A nanobody against a TraR/DksA family regulator

An aspartate stood out at this site, set between an isoleucine and a cysteine in a loop flanked by arginine-bearing helices. It belonged to the target, a TraR/DksA family transcriptional regulator from Roseateles, and the binder was a 115-residue nanobody. All structures and outcomes here were computed, so experiments might tell a different story.

Target sequence: MDTSTNSQLASLRQSLESRLSALQAELLAAQRARGAAQDEPEAGDTKDLADRLQHDELDEAQVHRELGAMAAIEAALRRVDDGSYGDCIDCGEPVGLARLQLLPAASRCAACQGLHESRWSRRSE

Starting nanobody: EVQLVESGGGLVQAGESLRLSCAASGSITDFESMGWYRQPPGKQREGVAAIFDNGGTHYAESVKGRFAISKANAKNTVYLQMNSLRPEDTAVYYCKVTYDDEIYWGQGTQVTVSS

This is the structural model for those sequences.
Amino acid sequence: MDTSTNSQLASLRQSLESRLSALQAELLAAQRARGAAQDEPEAGDTKDLADRLQHDELDEAQVHRELGAMAAIEAALRRVDDGSYGDCIDCGEPVGLARLQLLPAASRCAACQGLHESRWSRRSE
Amino acid sequence: EVQLVESGGGLVQAGESLRLSCAASGSITDFESMGWYRQPPGKQREGVAAIFDNGGTHYAESVKGRFAISKANAKNTVYLQMNSLRPEDTAVYYCKVTYDDEIYWGQGTQVTVSS
Repeated sequence: MDTSTNSQLASLRQSLESRLSALQAELLAAQRARGAAQDEPEAGDTKDLADRLQHDELDEAQVHRELGAMAAIEAALRRVDDGSYGDCIDCGEPVGLARLQLLPAASRCAACQGLHESRWSRRSE
Repeated sequence: EVQLVESGGGLVQAGESLRLSCAASGSITDFESMGWYRQPPGKQREGVAAIFDNGGTHYAESVKGRFAISKANAKNTVYLQMNSLRPEDTAVYYCKVTYDDEIYWGQGTQVTVSS
């Protein structure tokens, strides 16, 4: 991929940084909602405790997904810094500008992304 | 977590062959792809060849028909057979492996092809 244009790279970096900030904000909002629920006056007892435990499990899974997305964005920013952003990490062909505009953290061209997904997808019976 | 040790570079005459090898070690042993990039003098790093965990291969157009990539899964090692070498193949050759969305690089080995 030809990424020599400074304005295209700057726009893509800005997209990565904005998405990282949005994920950070989402995590903080989830933490505040959890804190508010814990501070809520006790109306029940066992039911309130069970609801909190269920929400803790859901929040934990969401946190793991959001941390994963943040890690992918951080990896993409490292590739911007090393000058390798825009090249497929598997085959070296360009990822493609249209793809990067939609998915700024993409590390693979569409073909190699398909191979990656086939490796990790659940097999149909 | 991943250490890559490259070998097999050197100085050769145009038309000769070299075989590069790269052994991976560390906590990750199940790579999605393994392969080679090169950096010619004064130029950007460029992809050369890749081999995927399903056995598929990809080659840069400039090396198709002359270079062959292969791997030994039991040794976690990738090989690049470079035949019919040309002076323009002169470069530092870097091994790379990928796992998930991460790419890991070797230290590089010099290949010099004199006319």

Residues are numbered sequentially along each chain, not by an antibody scheme. That aspartate, target D90, initially met binder S33, F52, K96 and T98, while acidic residues in the binder's three CDR loops paired with target R78, R108 and R119. Each round changed the best design so far, called the parent, and was compared with it.

Round 1. Upon F52H, the complex was predicted to form more readily. In CDR2, phenylalanine had rested against target D90, C91, C112 and L115, whereas histidine kept only D90 and L115. Binder S33 moved its hydrogen bond to the backbone of target D90, and binder Y37 switched from the target's C88 backbone to D87. Binder A50 reached target C91, while binder H58 lost its hydrogen bond to target E93. A smaller, polar ring may have suited the aspartate and let its neighbours resettle. This became the parent.

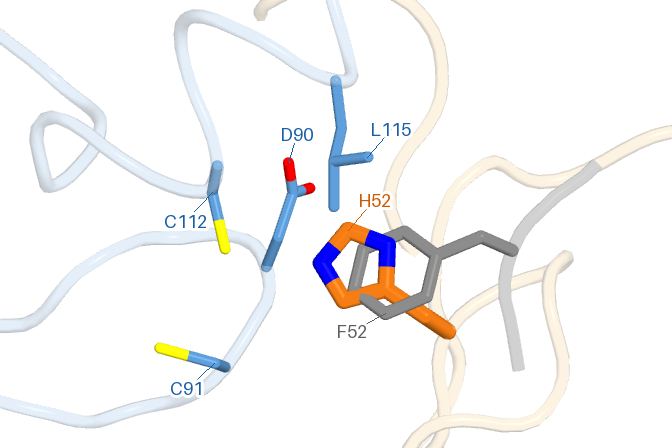
F52H beside target D90, C91, C112 and L115, with the old side chain gray, the new one orange and target residues blue. The close-ups each come from a single predicted structure, whose polar contacts are dashed; only those that persist from model to model count as bonds in the text.

Round 2. The D100W form of the binder was predicted to grip the target about as tightly as the parent. This CDR3 position kept its backbone hydrogen bond to target R108 and its contact with W120, and the indole also reached target H116. Binder S33 and D101 gained hydrogen bonds to target D90 and S107, respectively. The extra contacts brought no clear benefit, and the parent stayed.

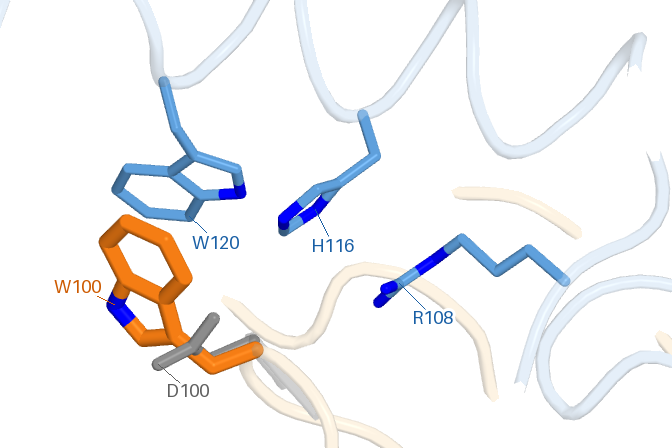
D100W with target R108, H116 and W120.

Round 3. Variant T98E, modelled against the target, showed a large loss in affinity. The CDR3 threonine had leaned on target I89 and hydrogen-bonded to D90; with glutamate, the binder could not be placed reliably. A longer, negative side chain probably crowded this spot and repelled the aspartate. The change was dropped.

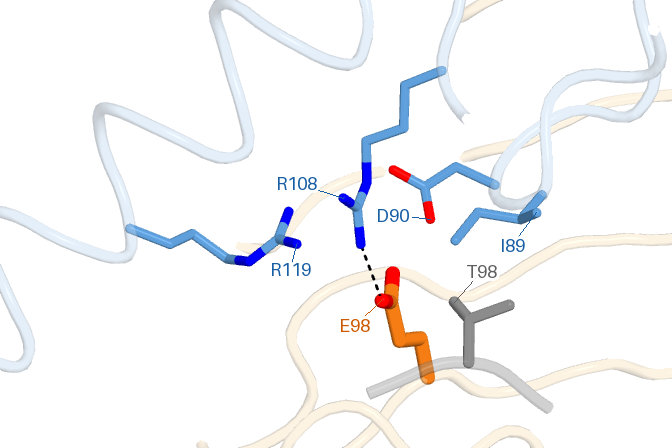
T98E with target I89, D90, R108 and R119.

Round 4. With Y99E and E102R together, the parent was predicted to be by far the better binder. In CDR3, Y99 had lain against target W120 and hydrogen-bonded to R123, while E102 had formed a salt bridge with target R78. No trustworthy arrangement emerged for the variant. Losing the ring or facing one arginine with another could each have hurt, and neither change was kept.

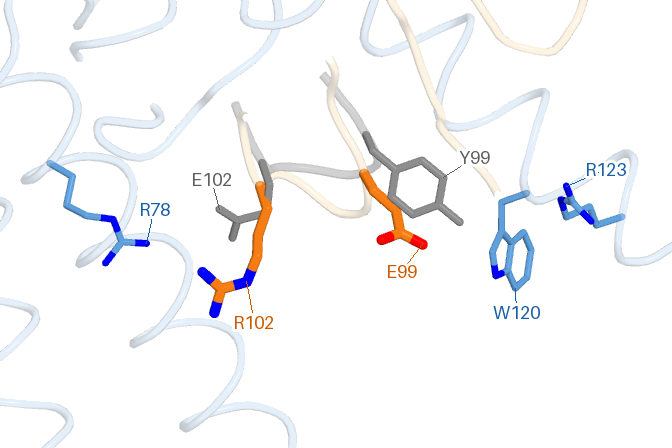
Y99E and E102R with target R78, W120 and R123.

Round 5. Carrying Y99L and D101R, the binder formed a much weaker predicted interaction than the parent. Again its position on the target was uncertain. Leucine could not reproduce the tyrosine's hydrogen bond to target R123, and arginine reversed the charge that had paired with target R108. Rounds 4 and 5 both removed binder Y99, but neither isolated it. The parent stayed.

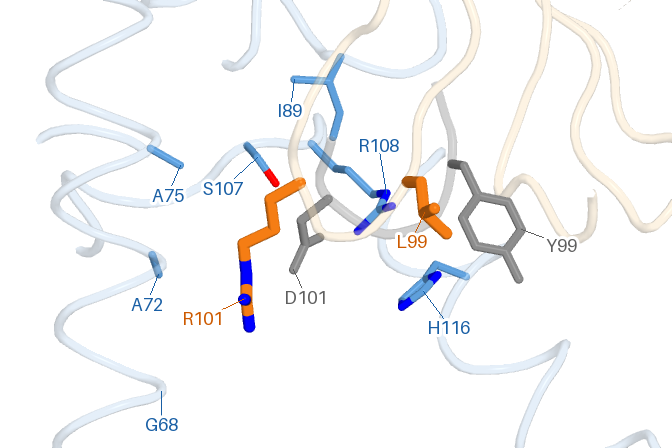
Y99L and D101R with target residues including A72, A75, I89, R108 and H116.

Round 6. With T98S present, the binder's predicted hold on the target tightened. Serine, like threonine, touched target I89 and hydrogen-bonded to D90, so the contacts did not explain the gain. Taken with round 3, the result suggested a tight spot suited to a small hydroxyl side chain. T98S joined F52H in the parent.

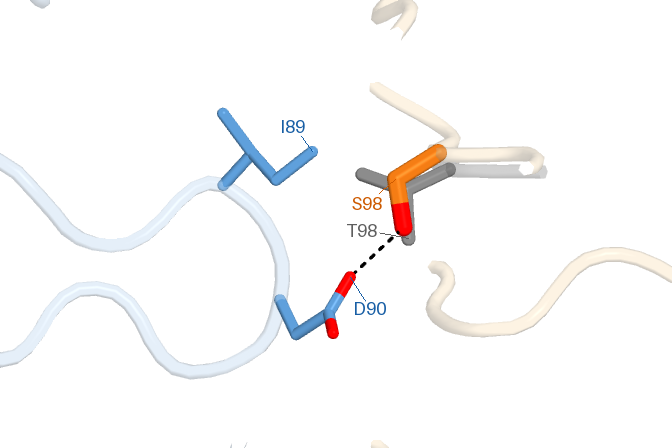
T98S with target I89 and D90.

Round 7. Upon H52F, the complex was predicted to form less readily. The restored phenylalanine kept target D90 and regained C91 and C112, but lost L115. Binder S33 and Y37 returned to their original hydrogen bonds, with Y37 leaving target S84 and D87 for the C88 backbone and G92. This echoed round 1, suggesting that histidine supported a better arrangement along the target loop. H52 stayed.

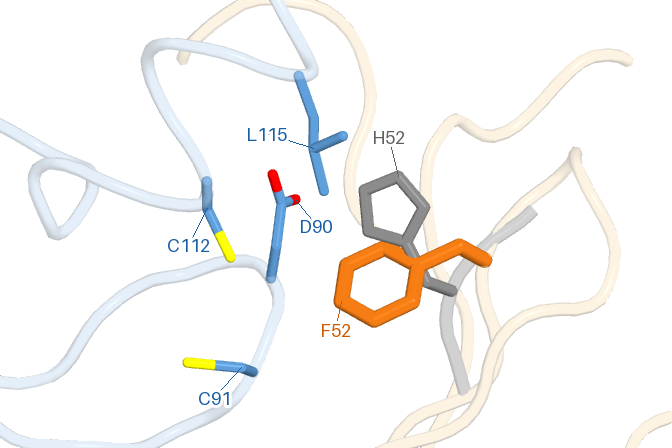
H52F with target D90, C91, C112 and L115.

Round 8. The D53E form was expected to grip the target about as tightly as the parent. Both acids at this CDR2 position made a salt bridge with target R119, and the longer glutamate also lay against it. The flexible arginine could apparently accommodate either length. The parent kept D53.

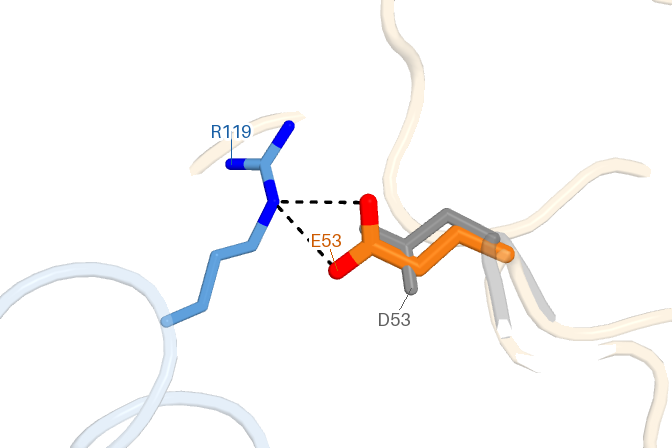
D53E with target R119.

Round 9. The variant with S33G and S98E showed a large loss in computed affinity. Both serines had hydrogen-bonded to target D90, S33 from CDR1 to its backbone, and without them the binder had no dependable placement. Glutamate at 98 had been enough to do this in round 3, so the effect of glycine remained unknown. Both changes were dropped.

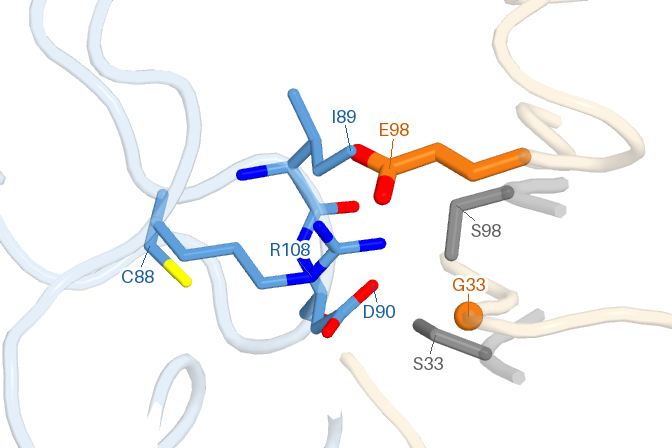
S33G and S98E, laid onto the earlier design's pose, with target C88, I89, D90 and R108.

Round 10. With D100Y, the parent was predicted to be roughly matched as a binder. Like tryptophan before it, tyrosine added target H116 to the existing W120 contact and preserved the backbone hydrogen bond to R108. That bond needed no particular side chain, which may explain the tolerance. D100 stayed.

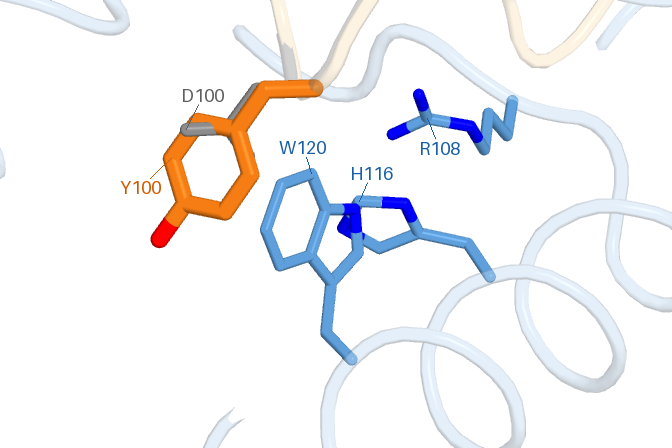
D100Y with target R108, H116 and W120.

Round 11. Carrying S33A and D101Y, the binder formed a stronger predicted interaction than the parent. Alanine still touched target D90 but lost serine's hydrogen bond. Tyrosine gave up the salt bridge with target R108, settled on the helix at A71, A72 and A75, and made a backbone hydrogen bond to R79. Binder K96 and S98 gained hydrogen bonds to the backbones of target D90 and I89, respectively. Covering the nonpolar alanines plausibly helped, though neither change was tested alone. Both entered the parent.

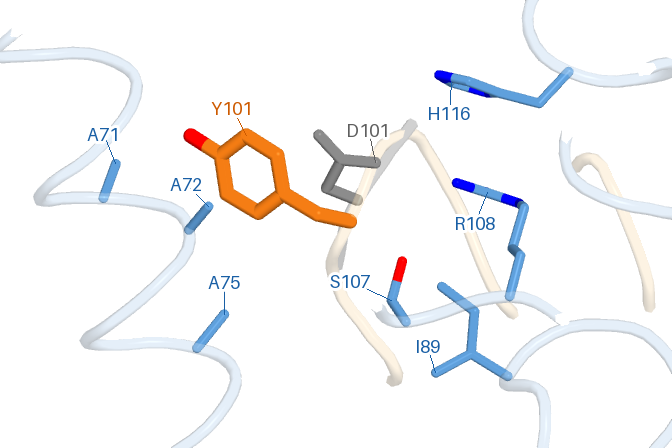
D101Y with target A71, A72, A75, I89, S107, R108 and H116.

Round 12. With E32D and Y101M present, the binder's predicted hold stayed about the same. Methionine covered the same target alanines and kept the backbone bond to R79, suggesting that a ring was not essential. In CDR1, the shorter aspartate retained the salt bridges with target R108 and R119 and the hydrogen bond to H116, but no longer nestled against H116 and R119. Binder D53 gained packing against target R119. The parent stayed.

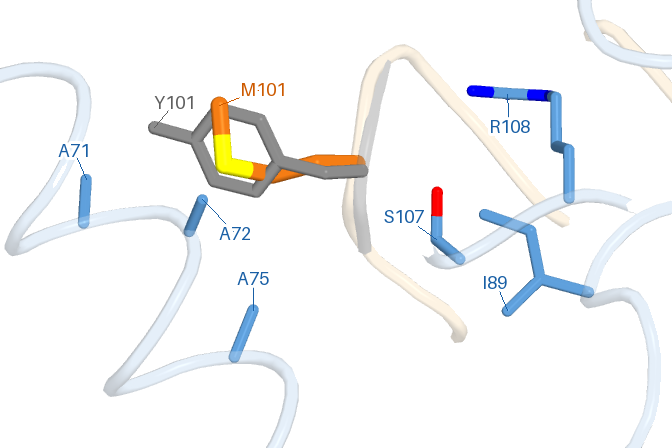
Y101M with target A71, A72, A75, I89, S107 and R108.

Round 13. Upon E32M, the complex was predicted to form less readily. Methionine still lay against target H116 and R119, but both salt bridges and the hydrogen bond vanished, as did the bond from binder S98 to the target's I89 backbone. Removing a negative charge near target D90 apparently did not make up for these losses. E32 stayed.

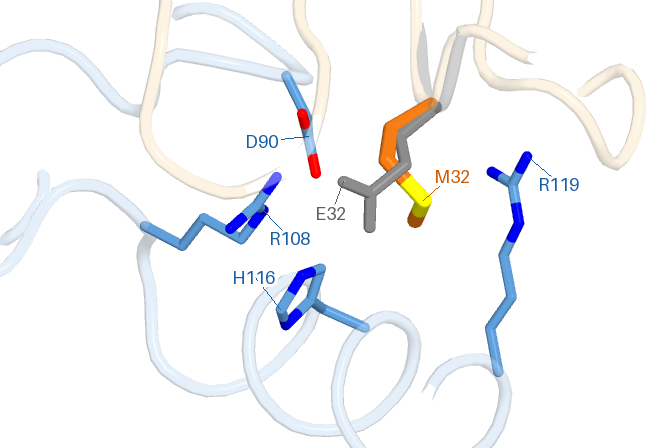
E32M with target D90, R108, H116 and R119.

Round 14. The I103P form was predicted to grip the target far less tightly. Proline, late in CDR3, still touched target R79 and I89, as isoleucine had. The losses lay in the binder's framework, where Y37 lost its hydrogen bond to target D87 and W105 came away from target D82. Proline's constrained backbone may have shifted the neighbouring strand. It was not kept.

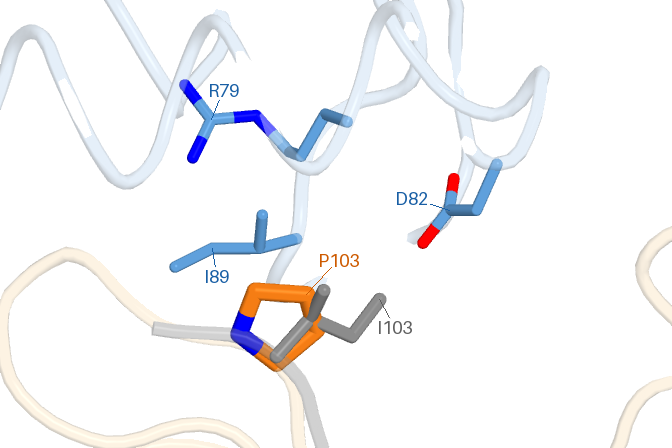
I103P with target R79, D82 and I89.

Round 15. Variant I103Y showed a large loss in modelled affinity. Tyrosine kept target R79 and gained a hydrogen bond to D82, but lost I89. Binder Y37 and K96 lost their bonds to target D87 and the D90 backbone, and binder E32 moved away from D90. With proline also disfavoured, isoleucine's shape seemed important for seating the binder on this loop, and it stayed.

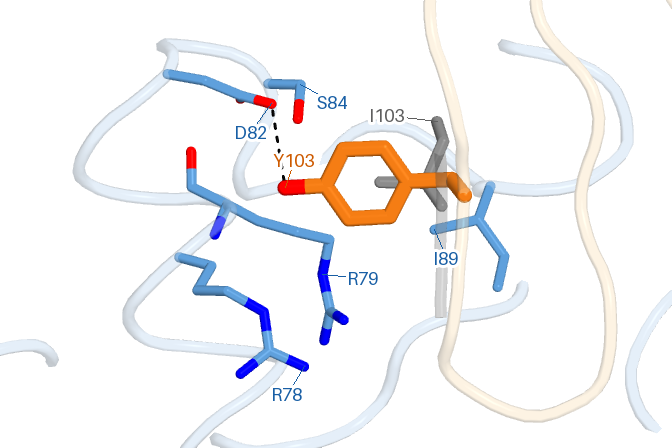
I103Y with target R78, R79, D82, S84 and I89.

Round 16. With E102V, the parent was predicted to be about equalled. Valine gave up the salt bridge with target R78 and only grazed I89. That bridge therefore seemed dispensable, and its loss alone was unlikely to explain round 4. The parent kept E102.

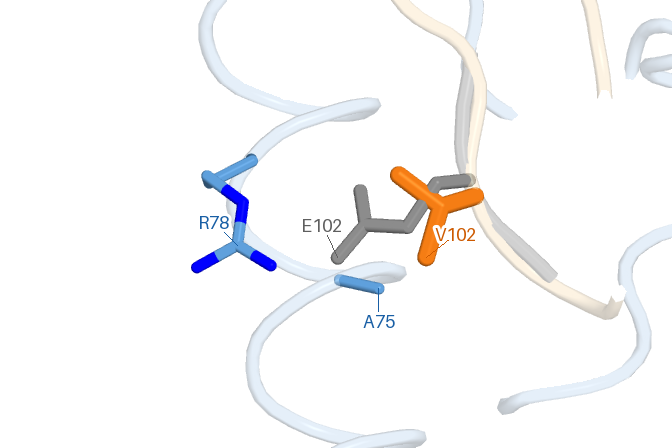
E102V with target A75 and R78.

Round 17. Carrying T29S and E32D, the binder formed a predicted interaction that roughly matched the parent's. Position 29, in CDR1, had no lasting target contact before or after. As in round 12, D32 kept its polar links to target R108, H116 and R119 but lost its packing, while binder D53 leaned on R119. Charge seemed to matter more than length at 32. Neither change was kept.

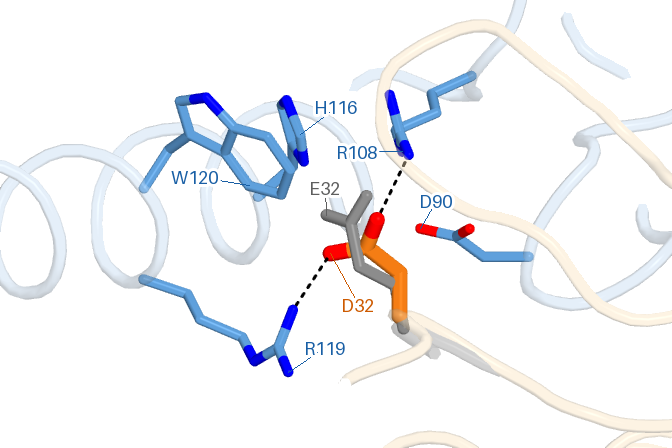
E32D with target D90, R108, H116, R119 and W120.

Round 18. With T29S alone, the binder's predicted hold was essentially unchanged. Neither side chain engaged the target consistently, so removing a methyl group had little to disturb. This also suggested that E32D had been close to neutral in round 17. The parent stayed.

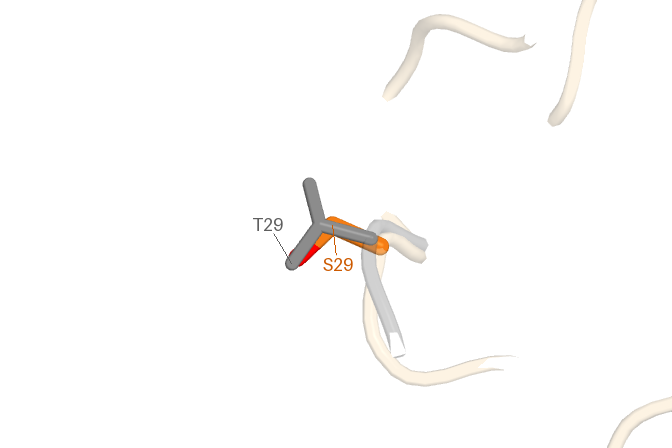
T29S, with no target residue close enough to be drawn.

The best design overall was the one from round 11, carrying S33A, F52H, T98S and D101Y. It was predicted to bind far better than the starting nanobody, with moderate confidence in the modelled interface.

Final nanobody: EVQLVESGGGLVQAGESLRLSCAASGSITDFEAMGWYRQPPGKQREGVAAIHDNGGTHYAESVKGRFAISKANAKNTVYLQMNSLRPEDTAVYYCKVSYDYEIYWGQGTQVTVSS

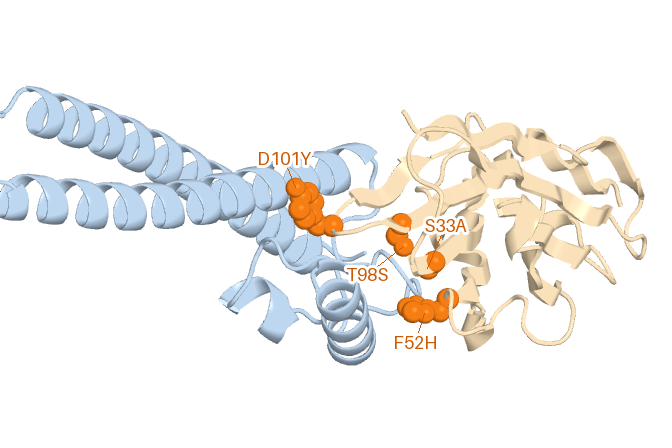
The whole final complex, with the target pale blue, the binder pale orange and side chains that differ from the start as orange spheres.

The predictions favoured a close fit around target I89 and D90: serine at binder position 98, histidine over phenylalanine at 52 and isoleucine at 103, with K96 bonding to the loop's backbone and framework Y37 and W105 meeting target D87 and D82. They also favoured an acid of either length at binder 32, facing target R108, H116 and R119, with binder D30 and D53 also pairing with R119. Tyrosine or methionine at binder 101 appeared to suit the target's alanine patch, though only alongside alanine at 33.

Binder positions 29, 100 and 102 tolerated the single changes tried, without predicted gain. The predictions argued against glutamate at 98, proline or tyrosine at 103, and losing the charge at 32. Less certainly, since those changes came in pairs, they warned against replacing Y99 or placing arginine at 101 or 102 near the target's own arginines.